The starting design is a nanobody that rests all three of its CDR loops on a largely helical surface of its target, a DtxR-family iron (metal) dependent repressor from Sharpea. All structures and outcomes here are computed predictions, not measurements, and real binding may differ.

Target sequence: MEERHLTESEEDYLESVLMITKEKGVCHSVDIVNHLQHRKSSVSVALSKLEEKGYLRKEGRDIILSDAGMKAAMHVYERHLFFKNTLMELGIDENQAEEEACAIEHDISDDTFRRIQARVQELRGEQ

Starting nanobody: QVQLQESGGGLVQAGGSLRLSCAASRSFSDVFFINWYRQPPGMQRELVATIIGRSTTTYADSVKGRFTISRDRARNTVYLQMNSLKPEDTGVYYCNAEEFNGAEPKFEDYWGQGTQVTVSS

Here is the predicted structure of the unmutated complex.
């Protein structure tokens, strides 16, 4: 199987770029520093490695997801929101749901995620 | 460019149901957000429901359990099933799509013209 595995940290960075771009229209490294609360030097290293892997590019100060980067970021974001919202519906407070969604979203296969998602949607009456 | 067209609005009694449709002029990229907004009389437009990515859905608290957003990928159409309608659900309902274009570092917004939903007591 030829696919590039992204680390949990790398997925979080890509998701952050997506969320910031959606919210602000543009993403700069300082936005990521503020969003993830990581050191500026750590953010710089992570962005350079993701650029080298082809998931994003830098144009001046702008950090821009590639098509591959957007696909990876959306995959993580979709899982994140699904688990966070599902946990909150079960009565878990938002902070705990956020923390636990982050932990779960990286550790399950896509097949498992889709099966869970389909079953939950059925129980909610969504189709 | 994407053109969106809503349909399915109308007059319905409280407790009734309607299904809104939003037809898109073409298939989107792999990454997009499709939203339903509504604008009650004399009020600002508010988000009602969203599909994110393949099939993840979110809802405003005021409509959870009553409204269901869904899509038919083959028809490039998104639906909003609205059950147990209340007079406060009255308003113009808008379909909105957000598409990412890698050539420009931003999401592009597309809006339909809106469809009127009126819920009488």
């Amino acid at each position: 199987m030829e696919e590039r595995h992204l680390t949990e940290s790398e997925e979080d960075y890509l998701e952050s770029v997506l969320m910031i771009t959606k919210e602000k229209g543009v993403c700069h490294s300082v936005d990521i520093v503020n969003h993830l609360q990581h050191r500026k030097s750590s953010v710089s290293v992570a962005l350079s490695k993701l650029e080298e892997k082809g998931y994003l590019r830098k144009e001046g100060r702008d950090i821009i997801l590639s098509d591959a980067g957007m696909k990876a970021a959306m995959h993580v974001y979709e899982r994140h929101l699904f688990f966070k919202n599902t946990l909150m519906e079960l009565g878990i407070d938002e902070n705990q749901a956020e923390e636990e969604a982050c932990a779960i979203e990286h550790d399950i296969s896509d097949d498992t995620f889709r099966r869970i998602q389909a079953r939950v949607q059925e129980l909610r009456g969504e189709q | 460019q994407v053109q969106l067209q809503e349909s399915g609005g109308g007059l319905v009694q409280a407790g009734g149901s309607l299904r809104l449709s939003c037809a898109a002029s073409r298939s989107f990229s792999d990454v997009f957000f499709i939203n339903w907004y509504r604008q009650p009389p004399g009020m600002q437009r508010e988000l009602v429901a969203t599909i994110i990515g393949r099939s993840t859905t979110t809802y405003a608290d005021s409509v959870k359990g009553r409204f269901t957003i869904s899509r038919d990928r083959a028809r490039n159409t998104v639906y909003l099933q609205m059950n147990s309608l209340k007079p406060e659900d009255t308003g113009v309902y808008y379909c909105n799509a957000e598409e990412f274009n890698g050539a420009e570092p931003k999401f592009e917004d597309y809006w339909g013209q809106g469809t009127q939903v009126t819920v009488s007591s």

Numbering runs sequentially along each chain, not by an antibody scheme, and all mutations are in the binder. In CDR1, Val31 and Phe33 lie against target Met74 and its neighbours. In CDR2, Ile52 meets target Tyr77 and Leu81, while residues 54 to 56 form hydrogen bonds. In CDR3, Phe100, Pro105 and Phe107 touch target Met70, Ile64 and Leu18, respectively. Each mutant is compared with its parent, the best design so far.

What does F32W/E108L do? It far outperforms the starting design in silico and becomes the parent. In CDR1, Phe32 only grazes target Met74, whereas the larger Trp32 lies against Met70, Lys71 and Met74. Binder position 108 makes no lasting contact either way, and binder Arg54 gains a salt bridge to target Asp110. The added packing plausibly helps, but neither mutation is tested alone.

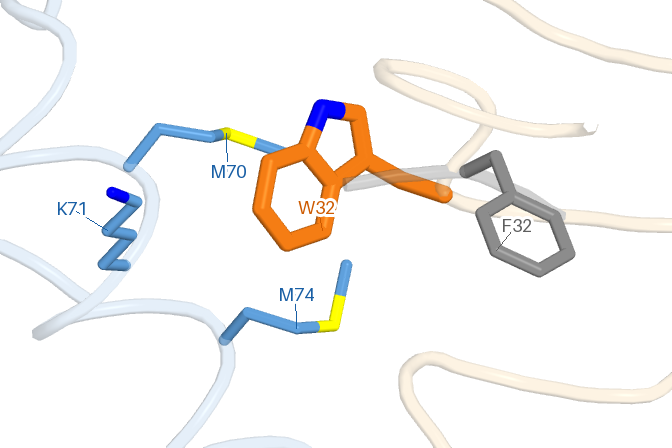
F32W beside target Met70, Lys71 and Met74, with the old side chain gray, the new one orange and target residues blue. Throughout, dashed lines are the polar contacts of just the one model drawn; some don't hold up in repeat predictions, and the text doesn't count them.

How does T58F/E104D fare? By the model, it is far less likely to bind, and it has no reliable placement. In the parent, Thr58 merely brushes target Asn85, and Glu104 target Ile64. Such light contacts do not explain the loss.

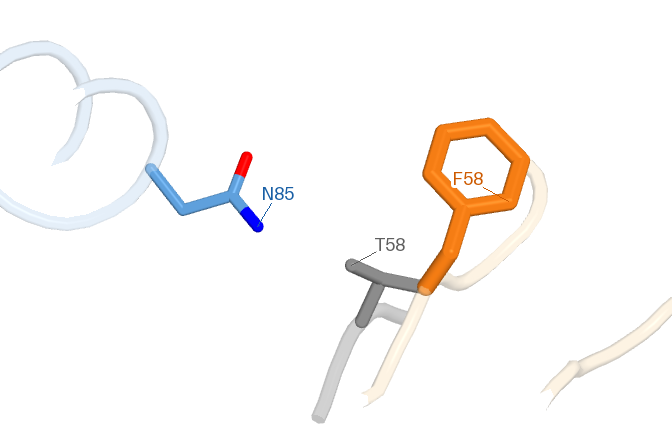
T58F beside target Asn85.

What follows from F33P, in CDR1? The mutant underperforms badly in silico. The parent's Phe33 sits among target Leu18, Lys22, Met74 and Tyr77, while the proline version cannot be placed with confidence. Losing a ring that covers this largely nonpolar patch is a likely cause.

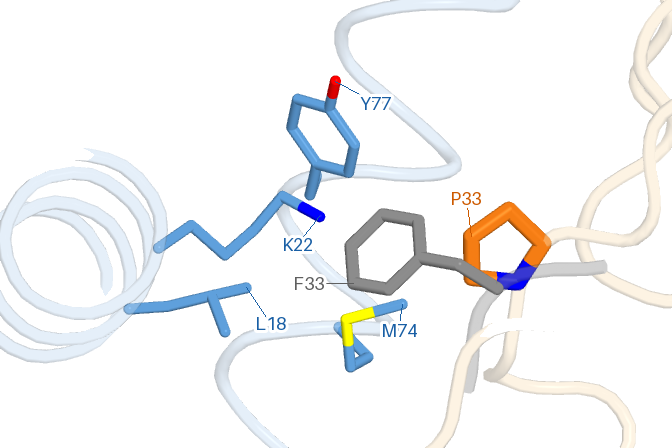
F33P with target Leu18, Lys22, Met74 and Tyr77.

And F33L, at the same position? Binding is again far less likely, by the model, and no dependable complex emerges. Leucine is hydrophobic too, so the patch around target Met74 and Tyr77 seems to need the size or flat face of phenylalanine.

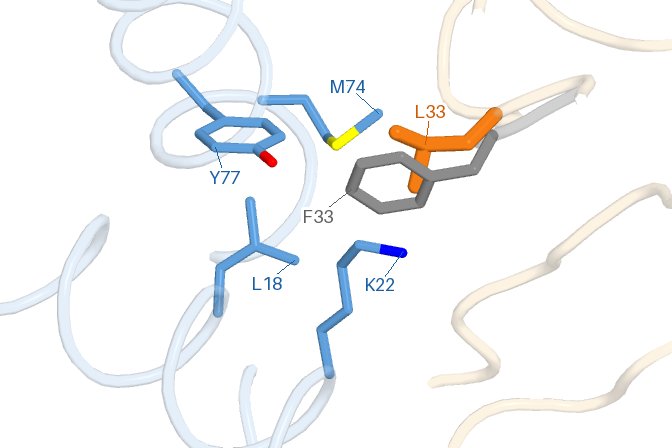
F33L with target Leu18, Lys22, Met74 and Tyr77.

What happens with F100I, in CDR3? In silico, it greatly underperforms the parent. Binder Phe100 rests on target Leu65 and Met70, but with isoleucine the docking becomes uncertain. A shorter, branched side chain may fail to span those residues.

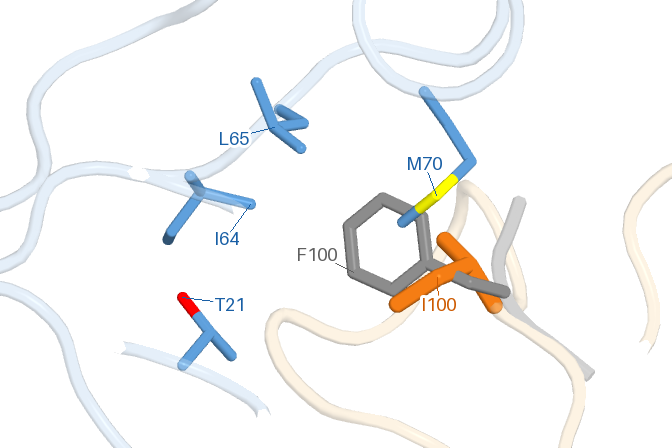
F100I near target Thr21, Ile64, Leu65 and Met70.

Where does F33S/T58D stand? Its predicted chance of binding is far lower, and its position on the target is unresolved. Small, polar serine probably cannot replace the ring against target Met74 and Tyr77, though the new charge at binder position 58 may also contribute.

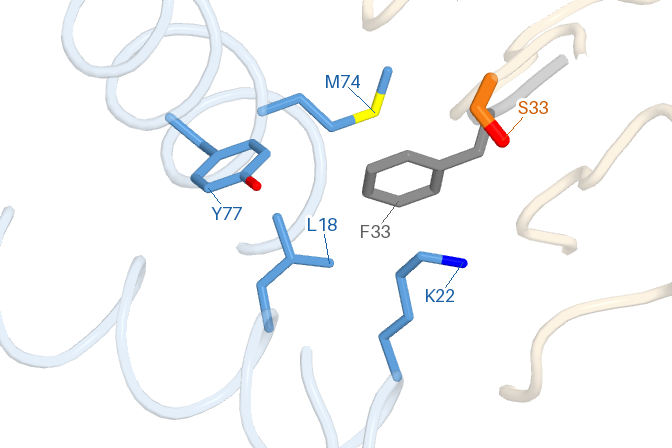
F33S with target Leu18, Lys22, Met74 and Tyr77.

How does S55L/F100R compare? The model rates it much less likely to bind. Binder Leu55 touches target Gln117 but lacks the hydroxyl through which Ser55 bonds to target Glu78, Arg114 and Gln117. Binder Arg100 hydrogen-bonds to the backbone of target Leu65 but gives up the ring's packing. Either trade could be responsible.

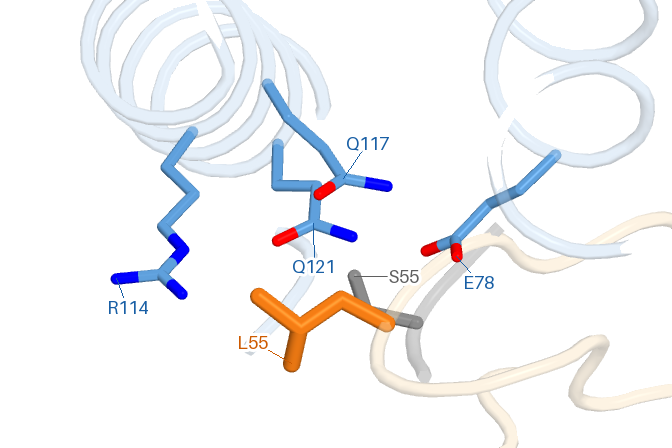
S55L with target Glu78, Arg114, Gln117 and Gln121.

What comes of W32I/I52M? It underperforms by a wide margin in silico, with no trustworthy fit. In the parent, Trp32 covers target Met70, Lys71 and Met74, and Ile52 touches target Tyr77. Removing the broad tryptophan ring may be costly, but this mutant cannot separate the two mutations.

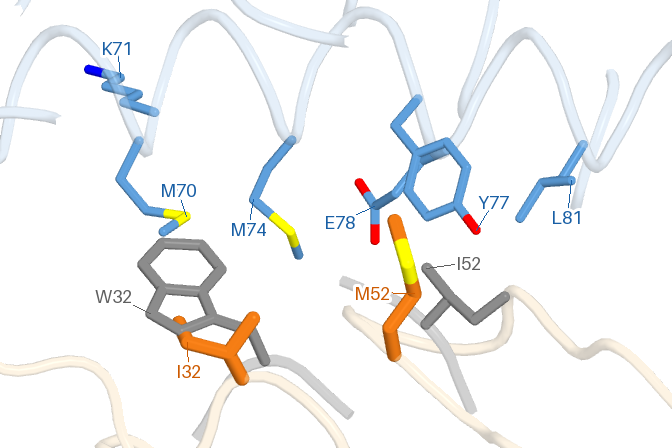
W32I and I52M with target Met70, Lys71, Met74, Tyr77, Glu78 and Leu81.

What is the effect of G102M, in CDR3? By the model, binding becomes much less likely. Binder Gly102 makes a backbone hydrogen bond to target Arg57, whereas Met102 lies against target Ser66 and Asp67, and binder Phe100 loses touch with target Leu65. The loop may depend on glycine's flexibility to seat itself.

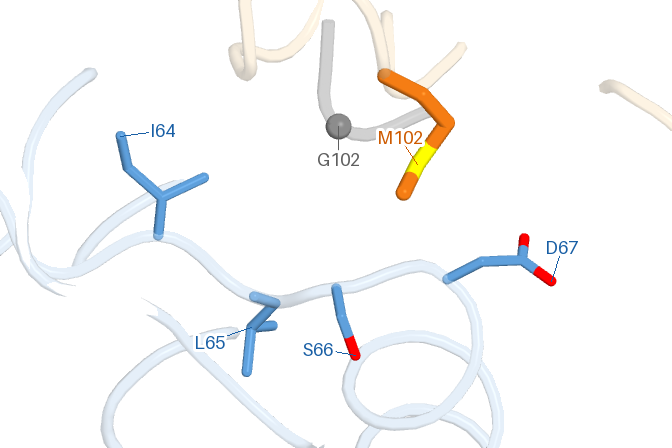
G102M near target Ile64, Leu65, Ser66 and Asp67.

How does F107N turn out? The mutant falls far short of the parent in silico. In CDR3, Phe107 nestles against target Leu18, Thr21, Lys22 and Met70, while the asparagine version has no convincing placement. A small amide probably cannot cover so much nonpolar surface.

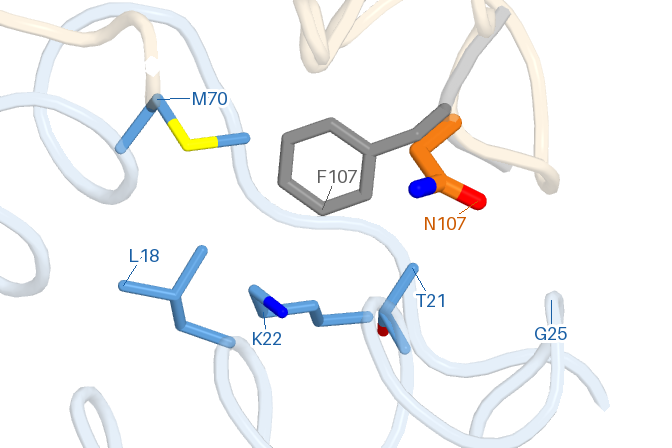
F107N with target Leu18, Thr21, Lys22, Gly25 and Met70.

What about F33L/F107V? It is far less likely to bind, by the model, and the complex is poorly defined. Both parent rings touch target Leu18 and Lys22, and smaller aliphatic groups may leave gaps there. F33L is already damaging alone, so the valine's share is unknown.

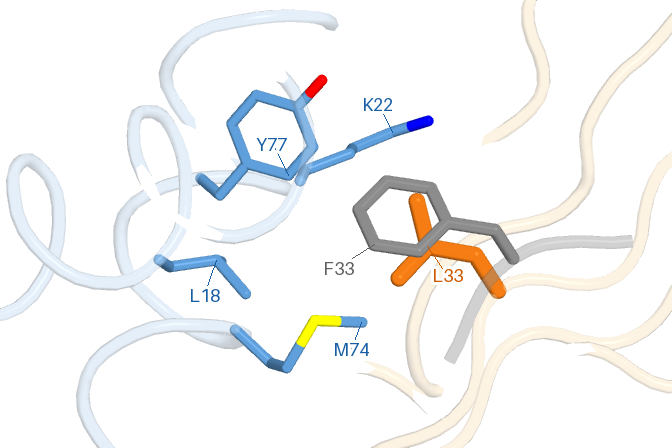
F33L with target Leu18, Lys22, Met74 and Tyr77.

What does S55Y/T56W do in CDR2? In silico, it underperforms severely and yields no reliable structure for the pair. The parent's Ser55 and Thr56 both hydrogen-bond to target Glu78 and Gln117. Bulky rings at either or both positions could crowd this close polar network.

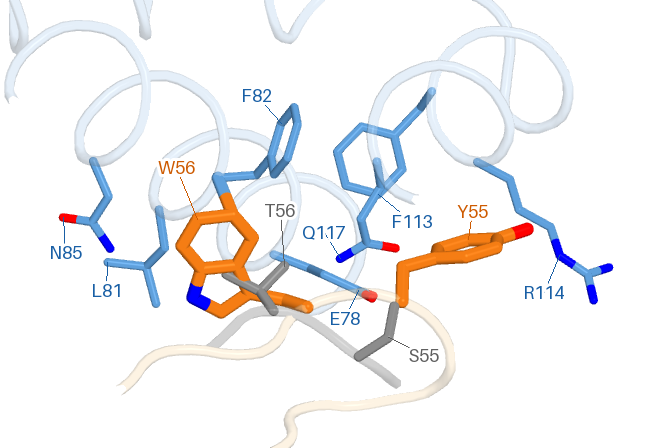
S55Y and T56W near target Glu78, Leu81, Phe82, Asn85, Phe113, Arg114 and Gln117.

How does P105V fare? The model makes it much less likely to bind. Binder Val105 keeps proline's contact with target Ile64 and adds Asp62, while binder Arg54 loses its salt bridge to target Asp110. The local contacts do not explain the drop; proline may help hold CDR3 in shape.

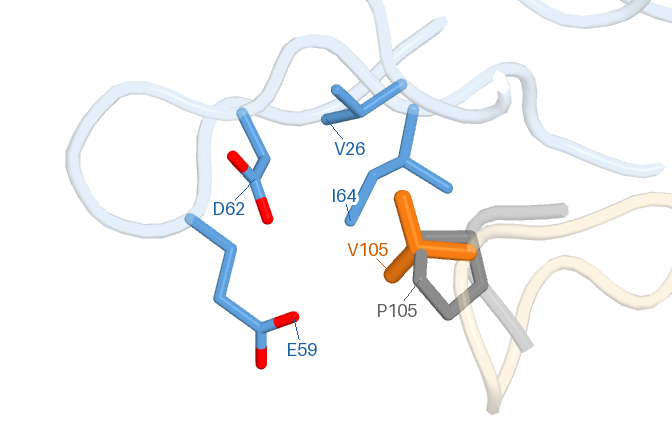
P105V with target Val26, Glu59, Asp62 and Ile64.

What follows from F100Y? It outperforms the parent in silico and is carried forward. Binder Tyr100 keeps the ring against target Leu65 and Met70, reaches Thr21 and adds a hydrogen bond to the Leu65 backbone. Nearby, binder Val31 regains target Met70, while binder Trp32 loses Met70 and Lys71. Adding a polar bond without sacrificing the packing probably accounts for the gain.

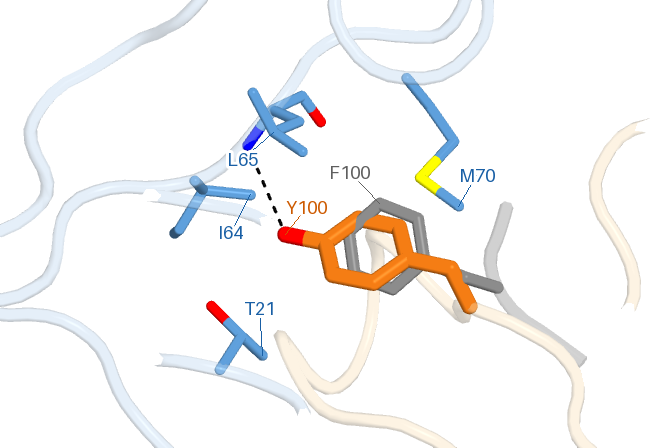
F100Y with target Thr21, Ile64, Leu65 and Met70.

And F33S alone, on this new parent? Binding is far less likely, by the model. Binder Phe33 lies against target Lys22, Met74 and Tyr77, whereas Ser33 holds no consistent contact. Binder Tyr100 also loses target Thr21, suggesting that the ring at 33 helps seat the surrounding interface.

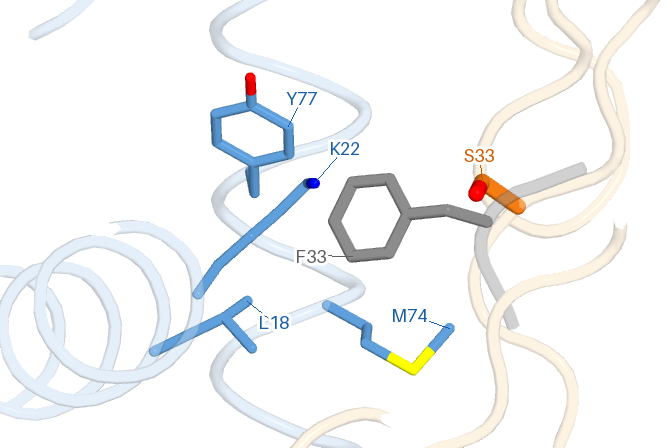
F33S with target Leu18, Lys22, Met74 and Tyr77.

What happens with Y100D? The mutant greatly underperforms in silico and cannot be positioned reliably. Short, charged aspartate seems a poor substitute for a ring that covers target Thr21, Leu65 and Met70 and bonds to the backbone there.

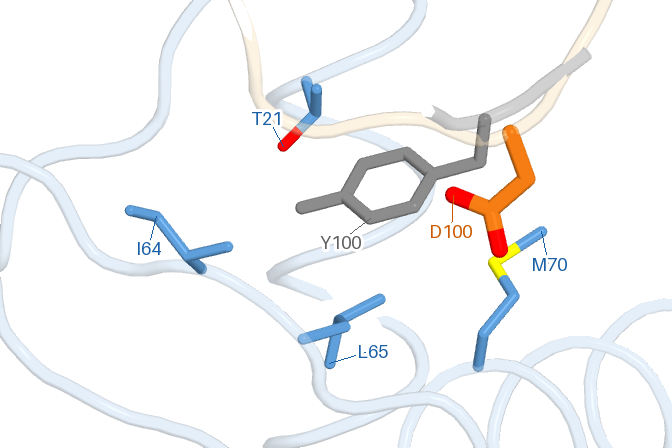
Y100D, laid onto the parent's pose, near target Thr21, Ile64, Leu65 and Met70.

How does I52M compare on its own? It is more likely to bind, by the model, and becomes the parent. Binder Met52 keeps isoleucine's contacts with target Tyr77 and Leu81 and extends to Met74, plausibly because it is longer and more flexible. Binder Phe33 and Pro105 gain target Leu18 and Val26, respectively, although several backbone hydrogen bonds between CDR2 and target Glu78 disappear. This points to W32I as the trouble in W32I/I52M, though the parents differ.

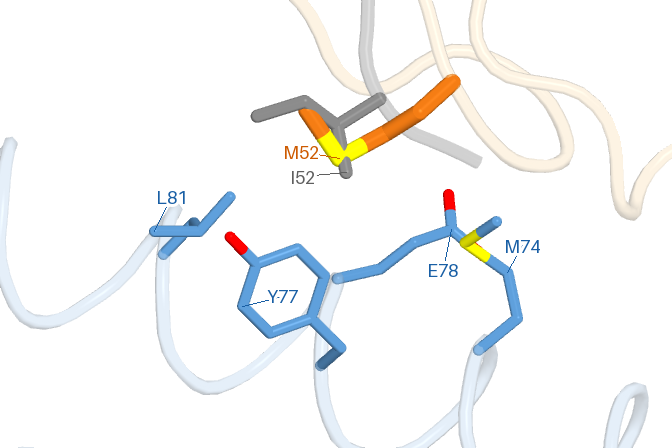
I52M with target Met74, Tyr77, Glu78 and Leu81.

What comes of M52E/Y100M? In silico, it underperforms heavily, leaving the docking in doubt. Glutamate would bring a charge to the nonpolar patch of target Met74, Tyr77 and Leu81, while methionine lacks the ring and hydroxyl that meet target Leu65. Either could cause the loss.

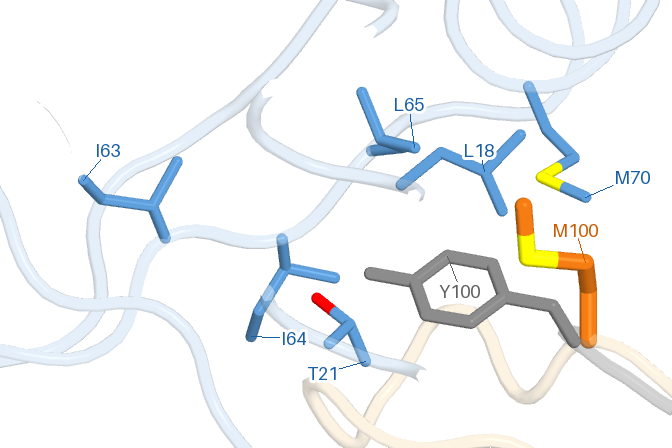
Y100M, laid onto the parent's pose, near target Leu18, Thr21, Ile63, Ile64, Leu65 and Met70.

The best design overall carries F32W/I52M/F100Y/E108L. It far outperforms the start in silico, and its interface is predicted with confidence.

Final nanobody: QVQLQESGGGLVQAGGSLRLSCAASRSFSDVWFINWYRQPPGMQRELVATIMGRSTTTYADSVKGRFTISRDRARNTVYLQMNSLKPEDTGVYYCNAEEYNGAEPKFLDYWGQGTQVTVSS

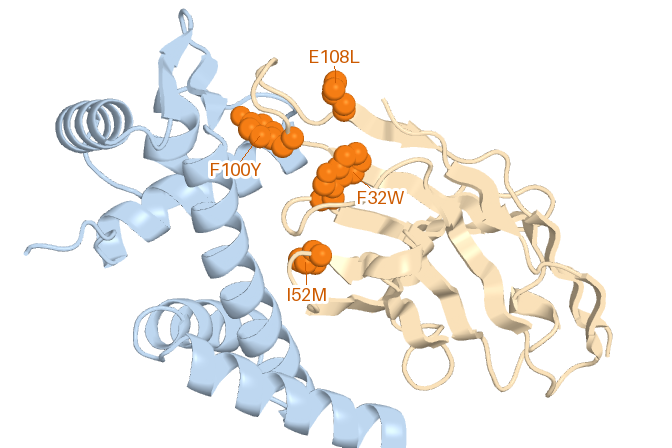
The whole final complex, with the target pale blue, the binder pale orange and the side chains that differ from the start as orange spheres.

Against this target, the predictions favor aromatic rings at binder positions 33, 100 and 107, covering target Leu18, Thr21, Lys22, Leu65, Met70, Met74 and Tyr77. Phenylalanine suits 33 and 107, while tyrosine at 100 adds a bond to the target's backbone. At 52 they favor flexible, nonpolar methionine, and at 55 and 56 small hydroxyl side chains facing target Glu78 and Gln117. Binder Val31 on target Met70 and the salt bridge from binder Glu98 to target Lys22 also feature, though neither is tested. Trp32 and Leu108 are favored as a pair, but neither is among the final contacts, so their roles remain uncertain.

The predictions disfavor replacing Gly102 or Pro105 in CDR3 and trading any of the three rings for a nonaromatic side chain. On the weaker evidence of double mutants, they also argue against bulk at 55 and 56 and a negative charge at 52.